Researcher: Which surface of the target, a STAS domain-containing protein from Plantactinospora, does this nanobody cover? These are the sequences.

Target: MVMTAGPLRVDVVERDRPSVTLRLAGDLAFDTSAQLLRAAERLLAEGYCRLRIDLAALRLCDSSGLSALIEVHHAARDAGGWMRPVGPSRPLLGLFARTGLDRVFLLDGTPVGDRATG

Starting nanobody: QVQLQESGGGLVQAGGSLRLSCAASGSISSIVWMGWYRQAPGKEREQVAGIFIGDTFIYADSVKGRFTISRDNDTVYLQMNSLKPEDTAVYYCAAIVPLPRGATNFEDYWGQGTQVTVSS

Here is the predicted structure of the unmutated complex.
């Protein structure tokens, strides 16, 4: 029996053009990742290319959730900005550190993605 | 359960090139990351390069411009050009898999390692 993910809430909690903060709460997974992607696309279209994604209230992040975060990173980079996760869970922070995504996502103030890290 | 097999290590003079391969088998459809790590004698293991699903590439600063990671289905390659004695290490392939649905944890799988030795 396959269990579905619980709900995801995506809130815009701070705007300071071109920067914006999204707070995620609940499950970022197969059933819910599109909510993040749509919210990010809308904000990018409005000129917010520097996205802080607050993960402190995120309960679950599966492979679809990780893919969604990476897609937001690519979209923000393509718009000349960056995506920075804030407050990831200990396991998710460990994944970022082991893979080097922390250098891509968490560069303070000047994320240049692949150009700066590799 | 993922199994990783490295190949392509060896002895090379400084300035030379080597190409490492890592073949993955088993439950590979869940892999979200494959990459290369290295460990020199007396040092801690460090990241070299990796690839996420969706083709995001990551390189350590010490190898940028000299090493290239690529993927062909179940196999990840590390092309190492302009090798330096400082690149001497055991190189390990690694794969990262999310735990079953309902968890936010990840499980790592490692190869046995392949020796790269760069002489002056």
């Amino acid at each position: 029996m396959v269990m579905t993910a619980g709900p995801l809430r995506v809130d815009v909690v701070e705007r300071d053009r071109p920067s914006v903060t999204l707070r995620l709460a609940g499950d970022l997974a197969f059933d819910t990742s599109a909510q993040l992607l749509r919210a990010a696309e809308r904000l990018l279209a409005e000129g917010y290319c520097r996205l802080r994604i607050d993960l402190a209230a995120l309960r679950l992040c599966d492979s679809s959730g990780l893919s969604a975060l990476i897609e937001v990173h690519h979209a923000a980079r393509d718009a000349g900005g960056w995506m920075r996760p804030v407050g990831p869970s200990r396991p998710l922070l460990g994944l970022f550190a082991r893979t080097g995504l922390d250098r891509v996502f968490l560069l303070d103030g000047t994320p240049v993605g692949d150009r700066a890290t590799g | 359960q993922v199994q990783l097999q490295e190949s392509g290590g060896g002895l090379v003079q400084a300035g030379g090139s080597l190409r490492l391969s890592c073949a993955a088998s088993g439950s590979i459809s869940s892999i979200v990351w494959m990459g290369w790590y290295r460990q020199a004698p007396g040092k801690e293991r460090e990241q070299v390069a990796g690839i996420f699903i969706g083709d995001t590439f990551i390189y350590a600063d010490s190898v940028k411009g000299r090493f290239t990671i690529s993927r062909d289905n179940d196999t990840v390659y590390l092309q190492m050009n302009s090798l330096k004695p400082e690149d001497t290490a055991v190189y390990y392939c690694a794969a990262i898999v999310p735990l079953p649905r309902g968890a936010t944890n990840f499980e790592d799988y490692w190869g046995q390692g392949t020796q790269v030795t760069v002489s002056s």

Modeller: It covers a largely hydrophobic helical face and the loops beside it, including the target's Leu66, Ile70, Leu92, Leu95, Arg98 and Thr99. Numbering runs sequentially along each chain, without an antibody scheme. The structures and their effects on binding are all computed, and none has been tested by experiment. Each candidate is compared with the template, meaning the best design so far.

Researcher: What does W33R/F57Y do, in CDR1 and CDR2?

Modeller: It is predicted to weaken binding. In the template, the binder's Trp33 rests on the target's Thr99, while its Phe57 only grazes the target's Asp114. The candidate has no reliable pose. A charge in place of a packing ring may be the problem, but the two swaps are not separated.

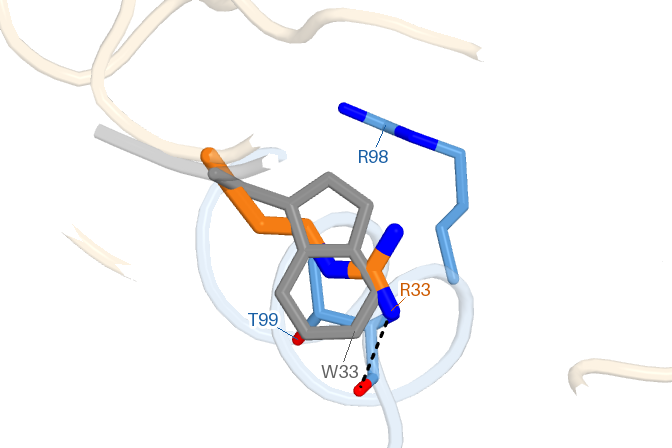
W33R near the target's Arg98 and Thr99, with the old side chain gray, the new one orange and target residues blue. In every panel, a dashed line is a polar contact in that particular model; only those that persist from model to model count as bonds in the text.

Researcher: And F52T/P98D, in CDR2 and CDR3?

Modeller: Predicted binding stays about the same. The binder's Phe52 lies against the target's Ile70, Thr99 and Leu101; threonine instead meets Leu66 and hydrogen-bonds to Ser67. Binder position 98 makes no lasting contact either way. The pose shifts, adding contacts elsewhere but costing the binder's Gln47 its hydrogen bonds, so gains and losses may cancel.

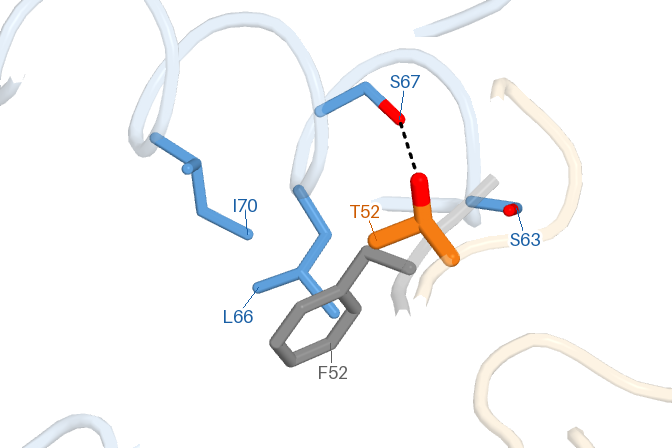
F52T near the target's Ser63, Leu66, Ser67 and Ile70, with the old binder laid onto the new pose.

Researcher: What about F106L in CDR3?

Modeller: This swap is predicted to weaken binding. The binder's Phe106 sits against the target's Leu92 and Leu95, and with leucine there the complex has no dependable pose. Since leucine is also hydrophobic, the ring's size or flat shape probably matters.

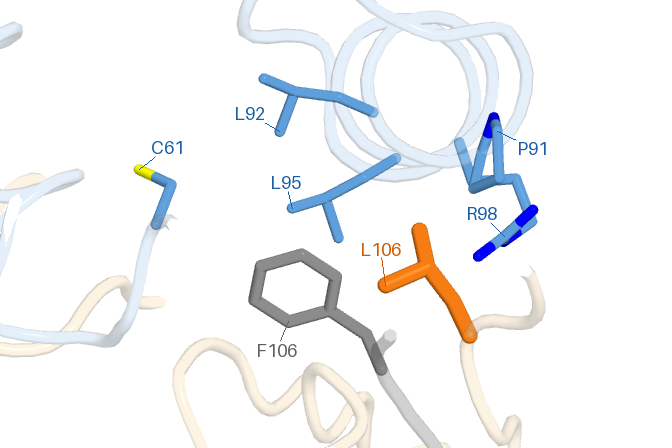
F106L among the target's Cys61, Pro91, Leu92, Leu95 and Arg98.

Researcher: How does I96V, also in CDR3, compare?

Modeller: It leaves predicted binding essentially unchanged. Valine touches the target's Leu95 just as isoleucine does, so the extra carbon seems dispensable. The template keeps Ile96.

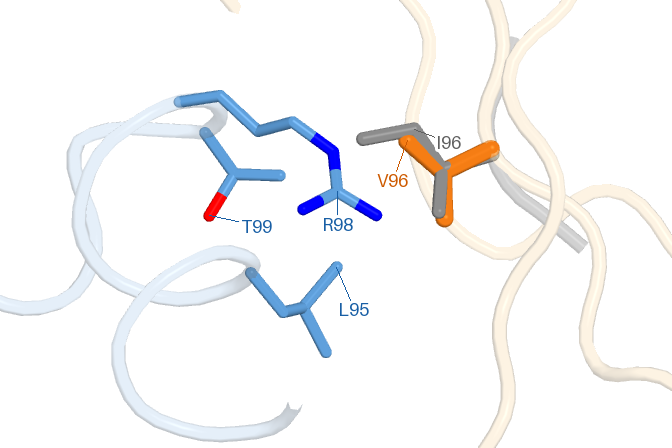
I96V beside the target's Leu95, Arg98 and Thr99.

Researcher: What happens with N105D/F106Y in the same loop?

Modeller: No real change in binding is predicted. The binder's Asp105 rests on the target's Pro91, as the asparagine does. Its Tyr106 keeps the ring against the target's Leu92 and Leu95, reaches Pro91 and hydrogen-bonds to the Cys61 backbone. An aromatic replacement appears tolerated, though the added bond brings no evident gain.

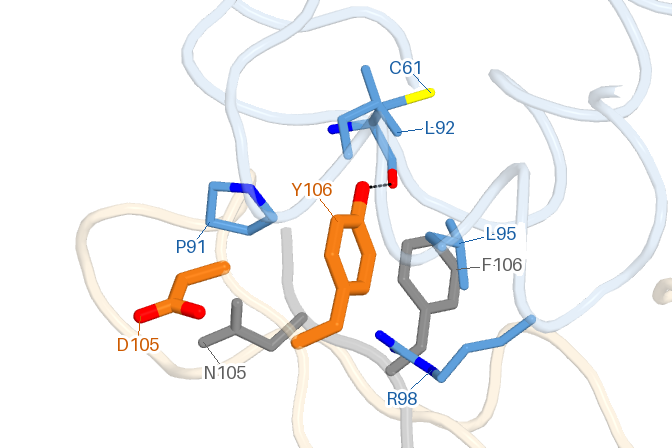
N105D/F106Y near the target's Cys61, Pro91, Leu92, Leu95 and Arg98.

Researcher: And Y59F/R101I, in CDR2 and CDR3?

Modeller: The prediction is for similar binding. Binder position 59 has no persistent contact with either ring, and Ile101 gives up only the arginine's glancing touch on the target's N-terminus. Elsewhere, the binder's Thr104 trades packing on the target's Leu60 for a hydrogen bond to the Cys61 backbone, and its Gln47 loses the bond to the target's Arg103.

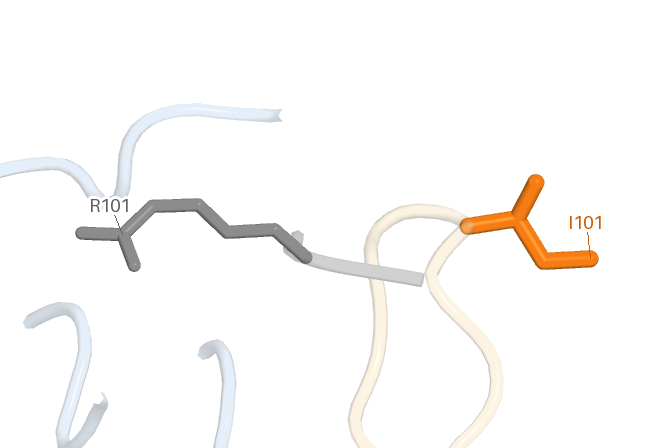
R101I, with the old binder laid onto the new pose and no target residue close enough to draw.

Researcher: What comes of Y59N/F106T?

Modeller: Together they are predicted to weaken binding, and no trustworthy pose emerges. The binder's Tyr59 has no regular contact to lose, whereas small, polar threonine is a poor substitute for Phe106 against the target's leucines. That makes position 106 the likelier cause, without isolating it.

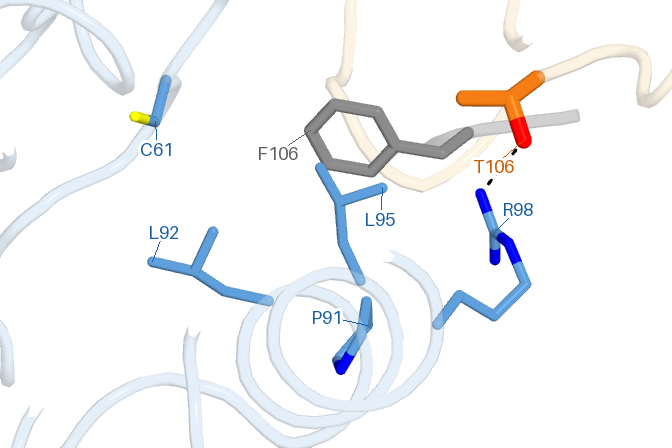
F106T near the target's Cys61, Pro91, Leu92, Leu95 and Arg98.

Researcher: How about F57V/Y59G, both in CDR2?

Modeller: Binding is expected to hold roughly level. The binder's Phe57 merely brushes the target's Asp114, and neither new residue makes a lasting contact. Both rings seem to contribute little in this template.

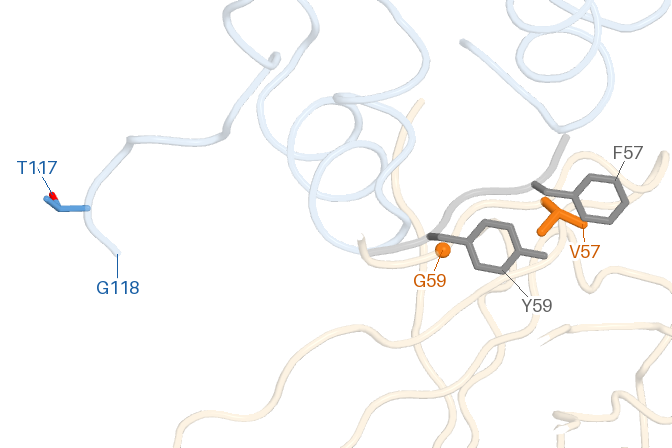
F57V/Y59G with the target's Thr117 and Gly118.

Researcher: What is the prediction for A103G/F106R in CDR3?

Modeller: The pair is predicted to weaken binding severely, leaving no credible pose. The binder's Ala103 only skims the target's Leu60 and Cys61, but Arg106 puts a charge where a ring meets Leu92 and Leu95, near the target's positive Arg98. That is a plausible cause, although glycine may also loosen the loop.

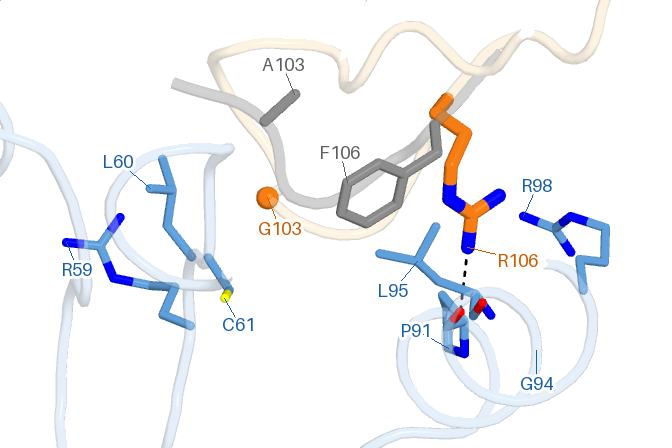
A103G/F106R near the target's Leu60, Cys61, Pro91, Leu95 and Arg98.

Researcher: And D108G, toward the end of CDR3?

Modeller: On its own, it is predicted to weaken binding. The binder's Asp108 lies against the target's Arg98 and forms a salt bridge with it. Glycine can do neither, and the pose becomes uncertain, which suggests that this charge pair helps anchor the loop.

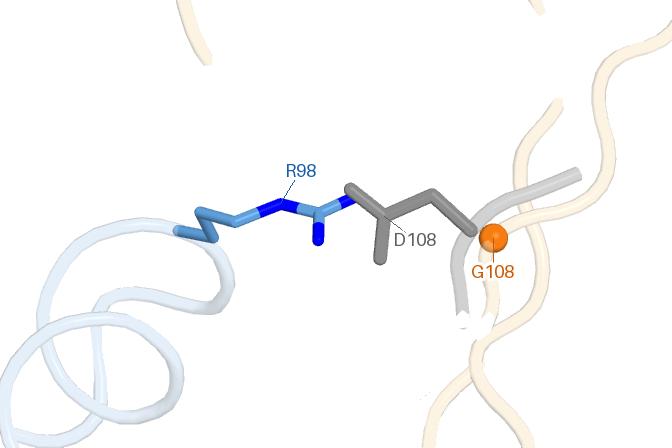
D108G beside the target's Arg98.

Researcher: What does A103S do in that loop?

Modeller: It makes little difference to predicted binding. Like alanine, serine sits at the fringe, just touching the target's Leu60. The binder's Val32 loses contact with the target's Leu66, and its Phe106 with Leu92, at no clear cost. The template is still the starting design.

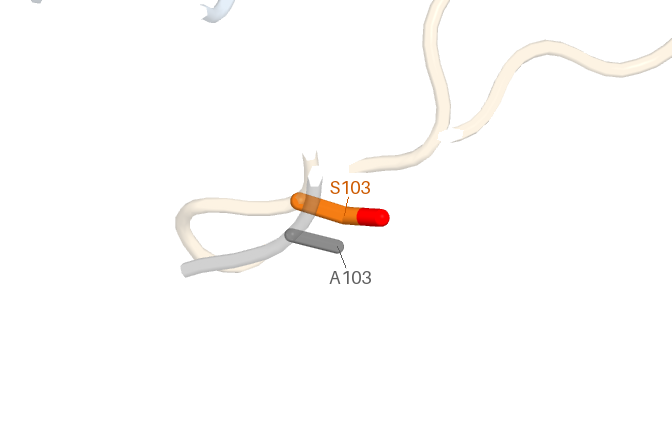
A103S, with no target residue close enough to draw.

Researcher: What about W33F in CDR1?

Modeller: It is predicted to strengthen binding, and becomes the template. Phenylalanine rests on the target's Thr99 as tryptophan does. The binder's Thr104 now meets the target's Leu92 and the Cys61 backbone instead of Leu60, while its Ile58 and Asn105 lose some packing. The smaller ring may let the surfaces settle better, but the contacts give no clear explanation.

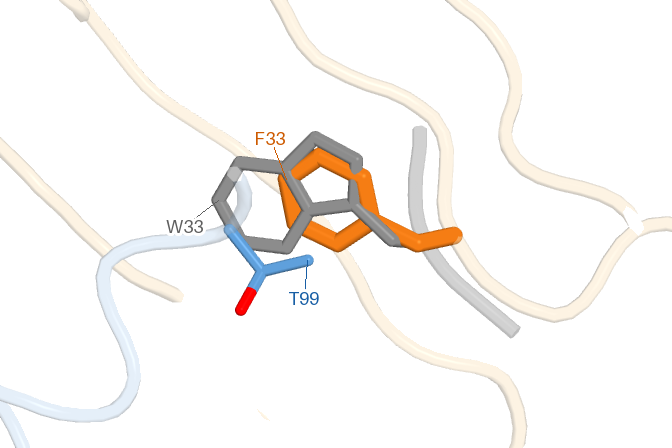
W33F beside the target's Thr99.

Researcher: How does I53A/T56S in CDR2 fare?

Modeller: This pair is predicted to strengthen binding, so both swaps join Phe33 in the template. The binder's Ile53 has no stable contact, while alanine lightly touches the target's Ser63. Its Thr56, hydrogen-bonded to the target's His74 in the Phe33 design, gives way to a serine against Ile70. The binder's Thr104 returns to the target's Leu60 and bonds to Ser89. Smaller side chains may ease the fit, though neither swap can be credited alone.

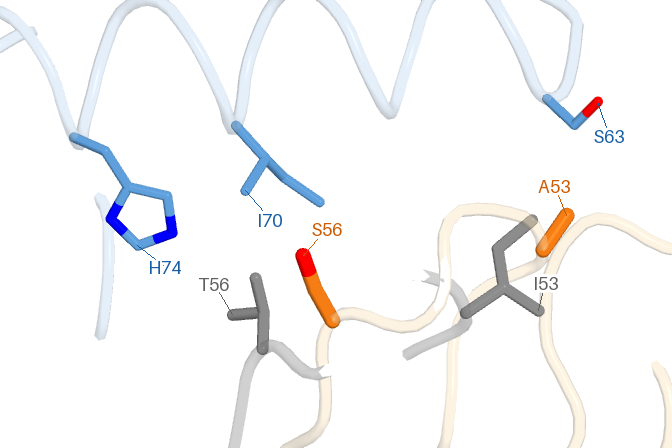
I53A/T56S near the target's Ser63, Ile70 and His74.

Researcher: And F106V on this template?

Modeller: Valine is predicted to weaken binding sharply. It leaves the target's Leu92 and Leu95, where the ring sits, and touches Arg98 instead. The pose shifts, and the binder's Val32 and Thr104 lose contacts too. A short, branched side chain apparently cannot span the leucine patch.

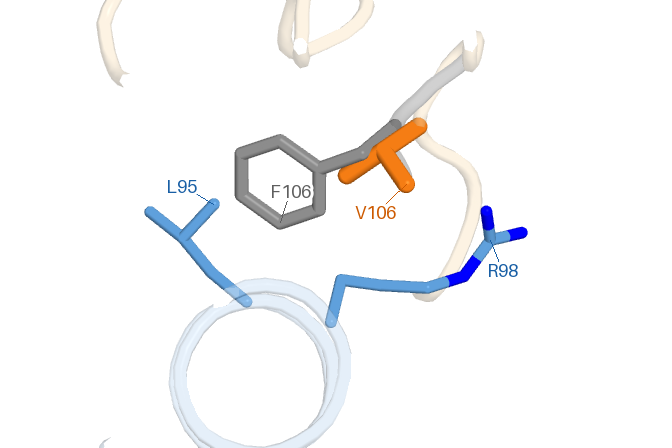
F106V near the target's Leu95 and Arg98, with the old binder laid onto the new pose.

Researcher: What follows from P98L/T104M in CDR3?

Modeller: The combination is predicted to strengthen binding, and both swaps enter the template. The binder's Pro98 scarcely reaches the target's Cys61, whereas leucine lies against Leu60 and Asp62. Met104 gives up threonine's contact with the target's Leu58 and its bond to Ser89, but stretches across Arg59, Leu60, Cys61 and Leu92. The pose shifts, and the binder's Phe106 also reaches the target's Pro91. Broader nonpolar coverage probably helps, with each swap's share unknown.

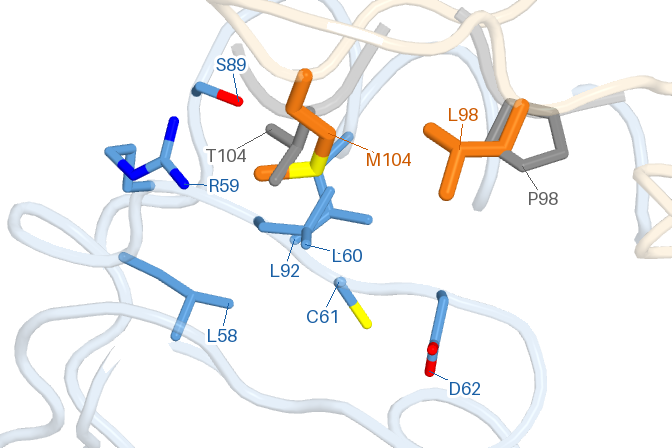
P98L/T104M along the target's Leu58 to Asp62, with Ser89 and Leu92.

Researcher: How about I31L/F57T, in CDR1 and CDR2?

Modeller: Predicted binding hardly moves. The binder's Leu31 grazes the target's Ser63, where isoleucine has no regular contact. In this template the binder's Phe57 packs against the target's Gly113 and Arg115, with a backbone hydrogen bond to Gly113. Threonine loses these, and the binder's Leu98 slips off the target's Leu60, so the contacts do not explain the even result.

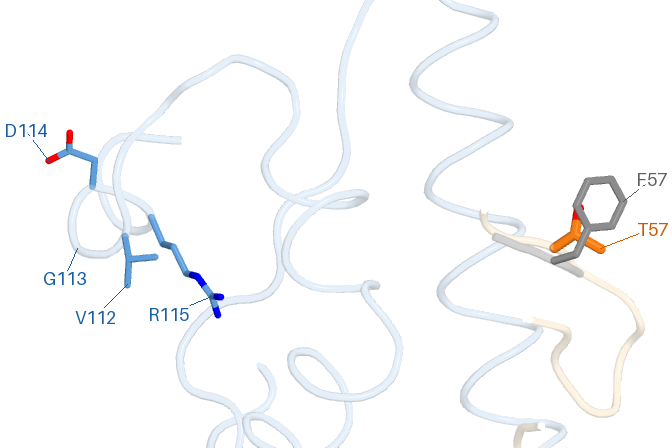
F57T near the target's Val112, Gly113, Asp114 and Arg115.

Researcher: And V97L/L99V in CDR3?

Modeller: No appreciable effect on binding is predicted. Neither binder position engages the target consistently before or after, so exchanging similar side chains presumably leaves the interface alone.

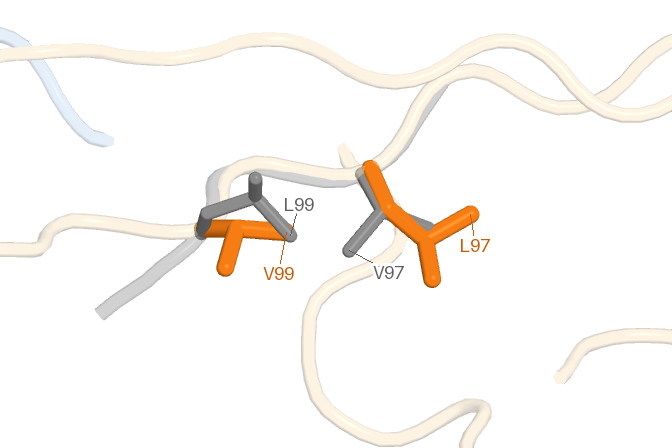
V97L/L99V, with no target residue close enough to draw.

Researcher: What does I96Y/D108W do, at the two ends of CDR3?

Modeller: It is predicted to weaken binding greatly. The binder's Tyr96 keeps isoleucine's contact with the target's Leu95 and adds packing and a hydrogen bond to Arg98. Trp108 also lies against that arginine, but the salt bridge is gone. The pose shifts, and the binder's Leu98 leaves the target's Leu60. The lost charge pair fits the D108G result, though crowding by the rings could contribute.

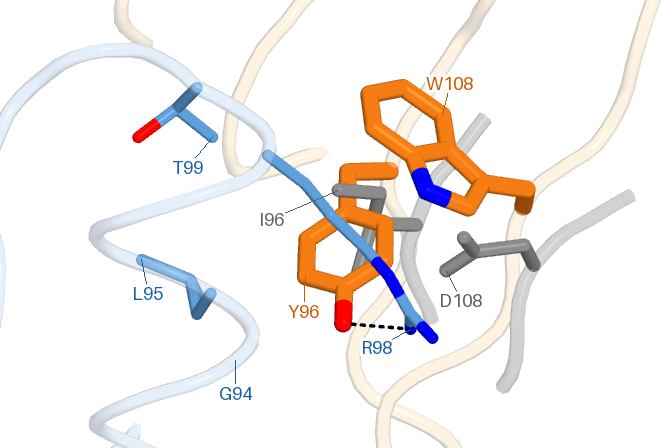
I96Y/D108W near the target's Gly94, Leu95, Arg98 and Thr99.

Researcher: What about D55V in CDR2?

Modeller: That swap is predicted to weaken binding, so Asp55 stays. It rests against the target's Arg115, and their backbones share a hydrogen bond. Valine loses both, although the binder's Ala53 gains packing on the target's Ser63. Aspartate may suit the local backbone shape or the nearby positive charge better.

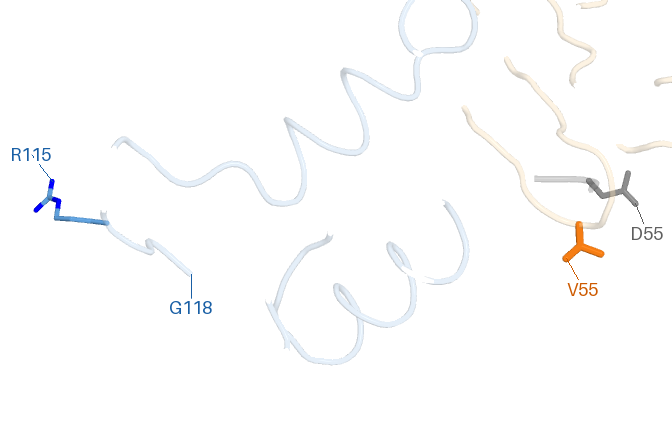
D55V near the target's Arg115 and Gly118.

Researcher: Which design comes out best overall?

Modeller: The one carrying W33F/I53A/T56S/P98L/T104M. It has a confidently modelled interface and is predicted to bind far better than the start.

Its sequence is: QVQLQESGGGLVQAGGSLRLSCAASGSISSIVFMGWYRQAPGKEREQVAGIFAGDSFIYADSVKGRFTISRDNDTVYLQMNSLKPEDTAVYYCAAIVLLPRGAMNFEDYWGQGTQVTVSS

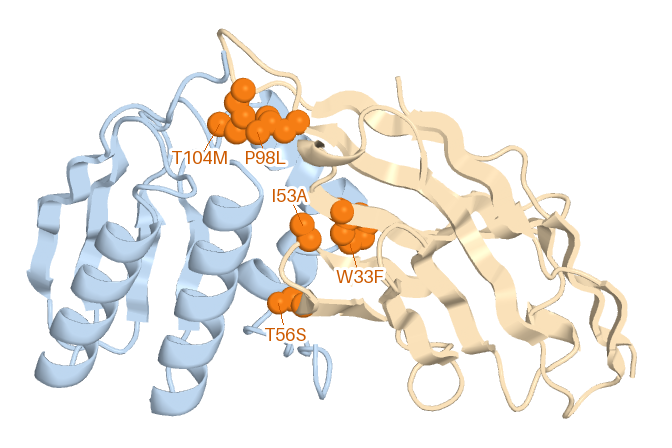
The whole final complex, with the target pale blue, the binder pale orange and side chains that differ from the start as orange spheres.

Researcher: So what does this target want from a binder?

Modeller: The predictions favor an aromatic ring at binder position 106, over the target's Pro91, Leu92 and Leu95, and aspartate at 108, paired with the target's Arg98. Around these, they favor phenylalanine at binder position 33 against the target's Thr99, and the nonpolar pair Leu98 and Met104 along the target's Arg59 to Asp62 loop. In CDR2, they prefer the small Ala53 and Ser56 together, and Asp55 beside the target's Arg115. The binder's Val32 and Phe52 cover the target's Leu66 and Ile70, while framework Tyr37 and Gln47 hydrogen-bond to the backbone of the target's Arg98 and Thr99.

The models argue against nonaromatic side chains at binder position 106, removing the aspartate at 108, valine at 55 and, less certainly, arginine at 33. Binder positions 59, 97 and 99 look more forgiving. An added hydrogen bond alone is no assurance of stronger predicted binding.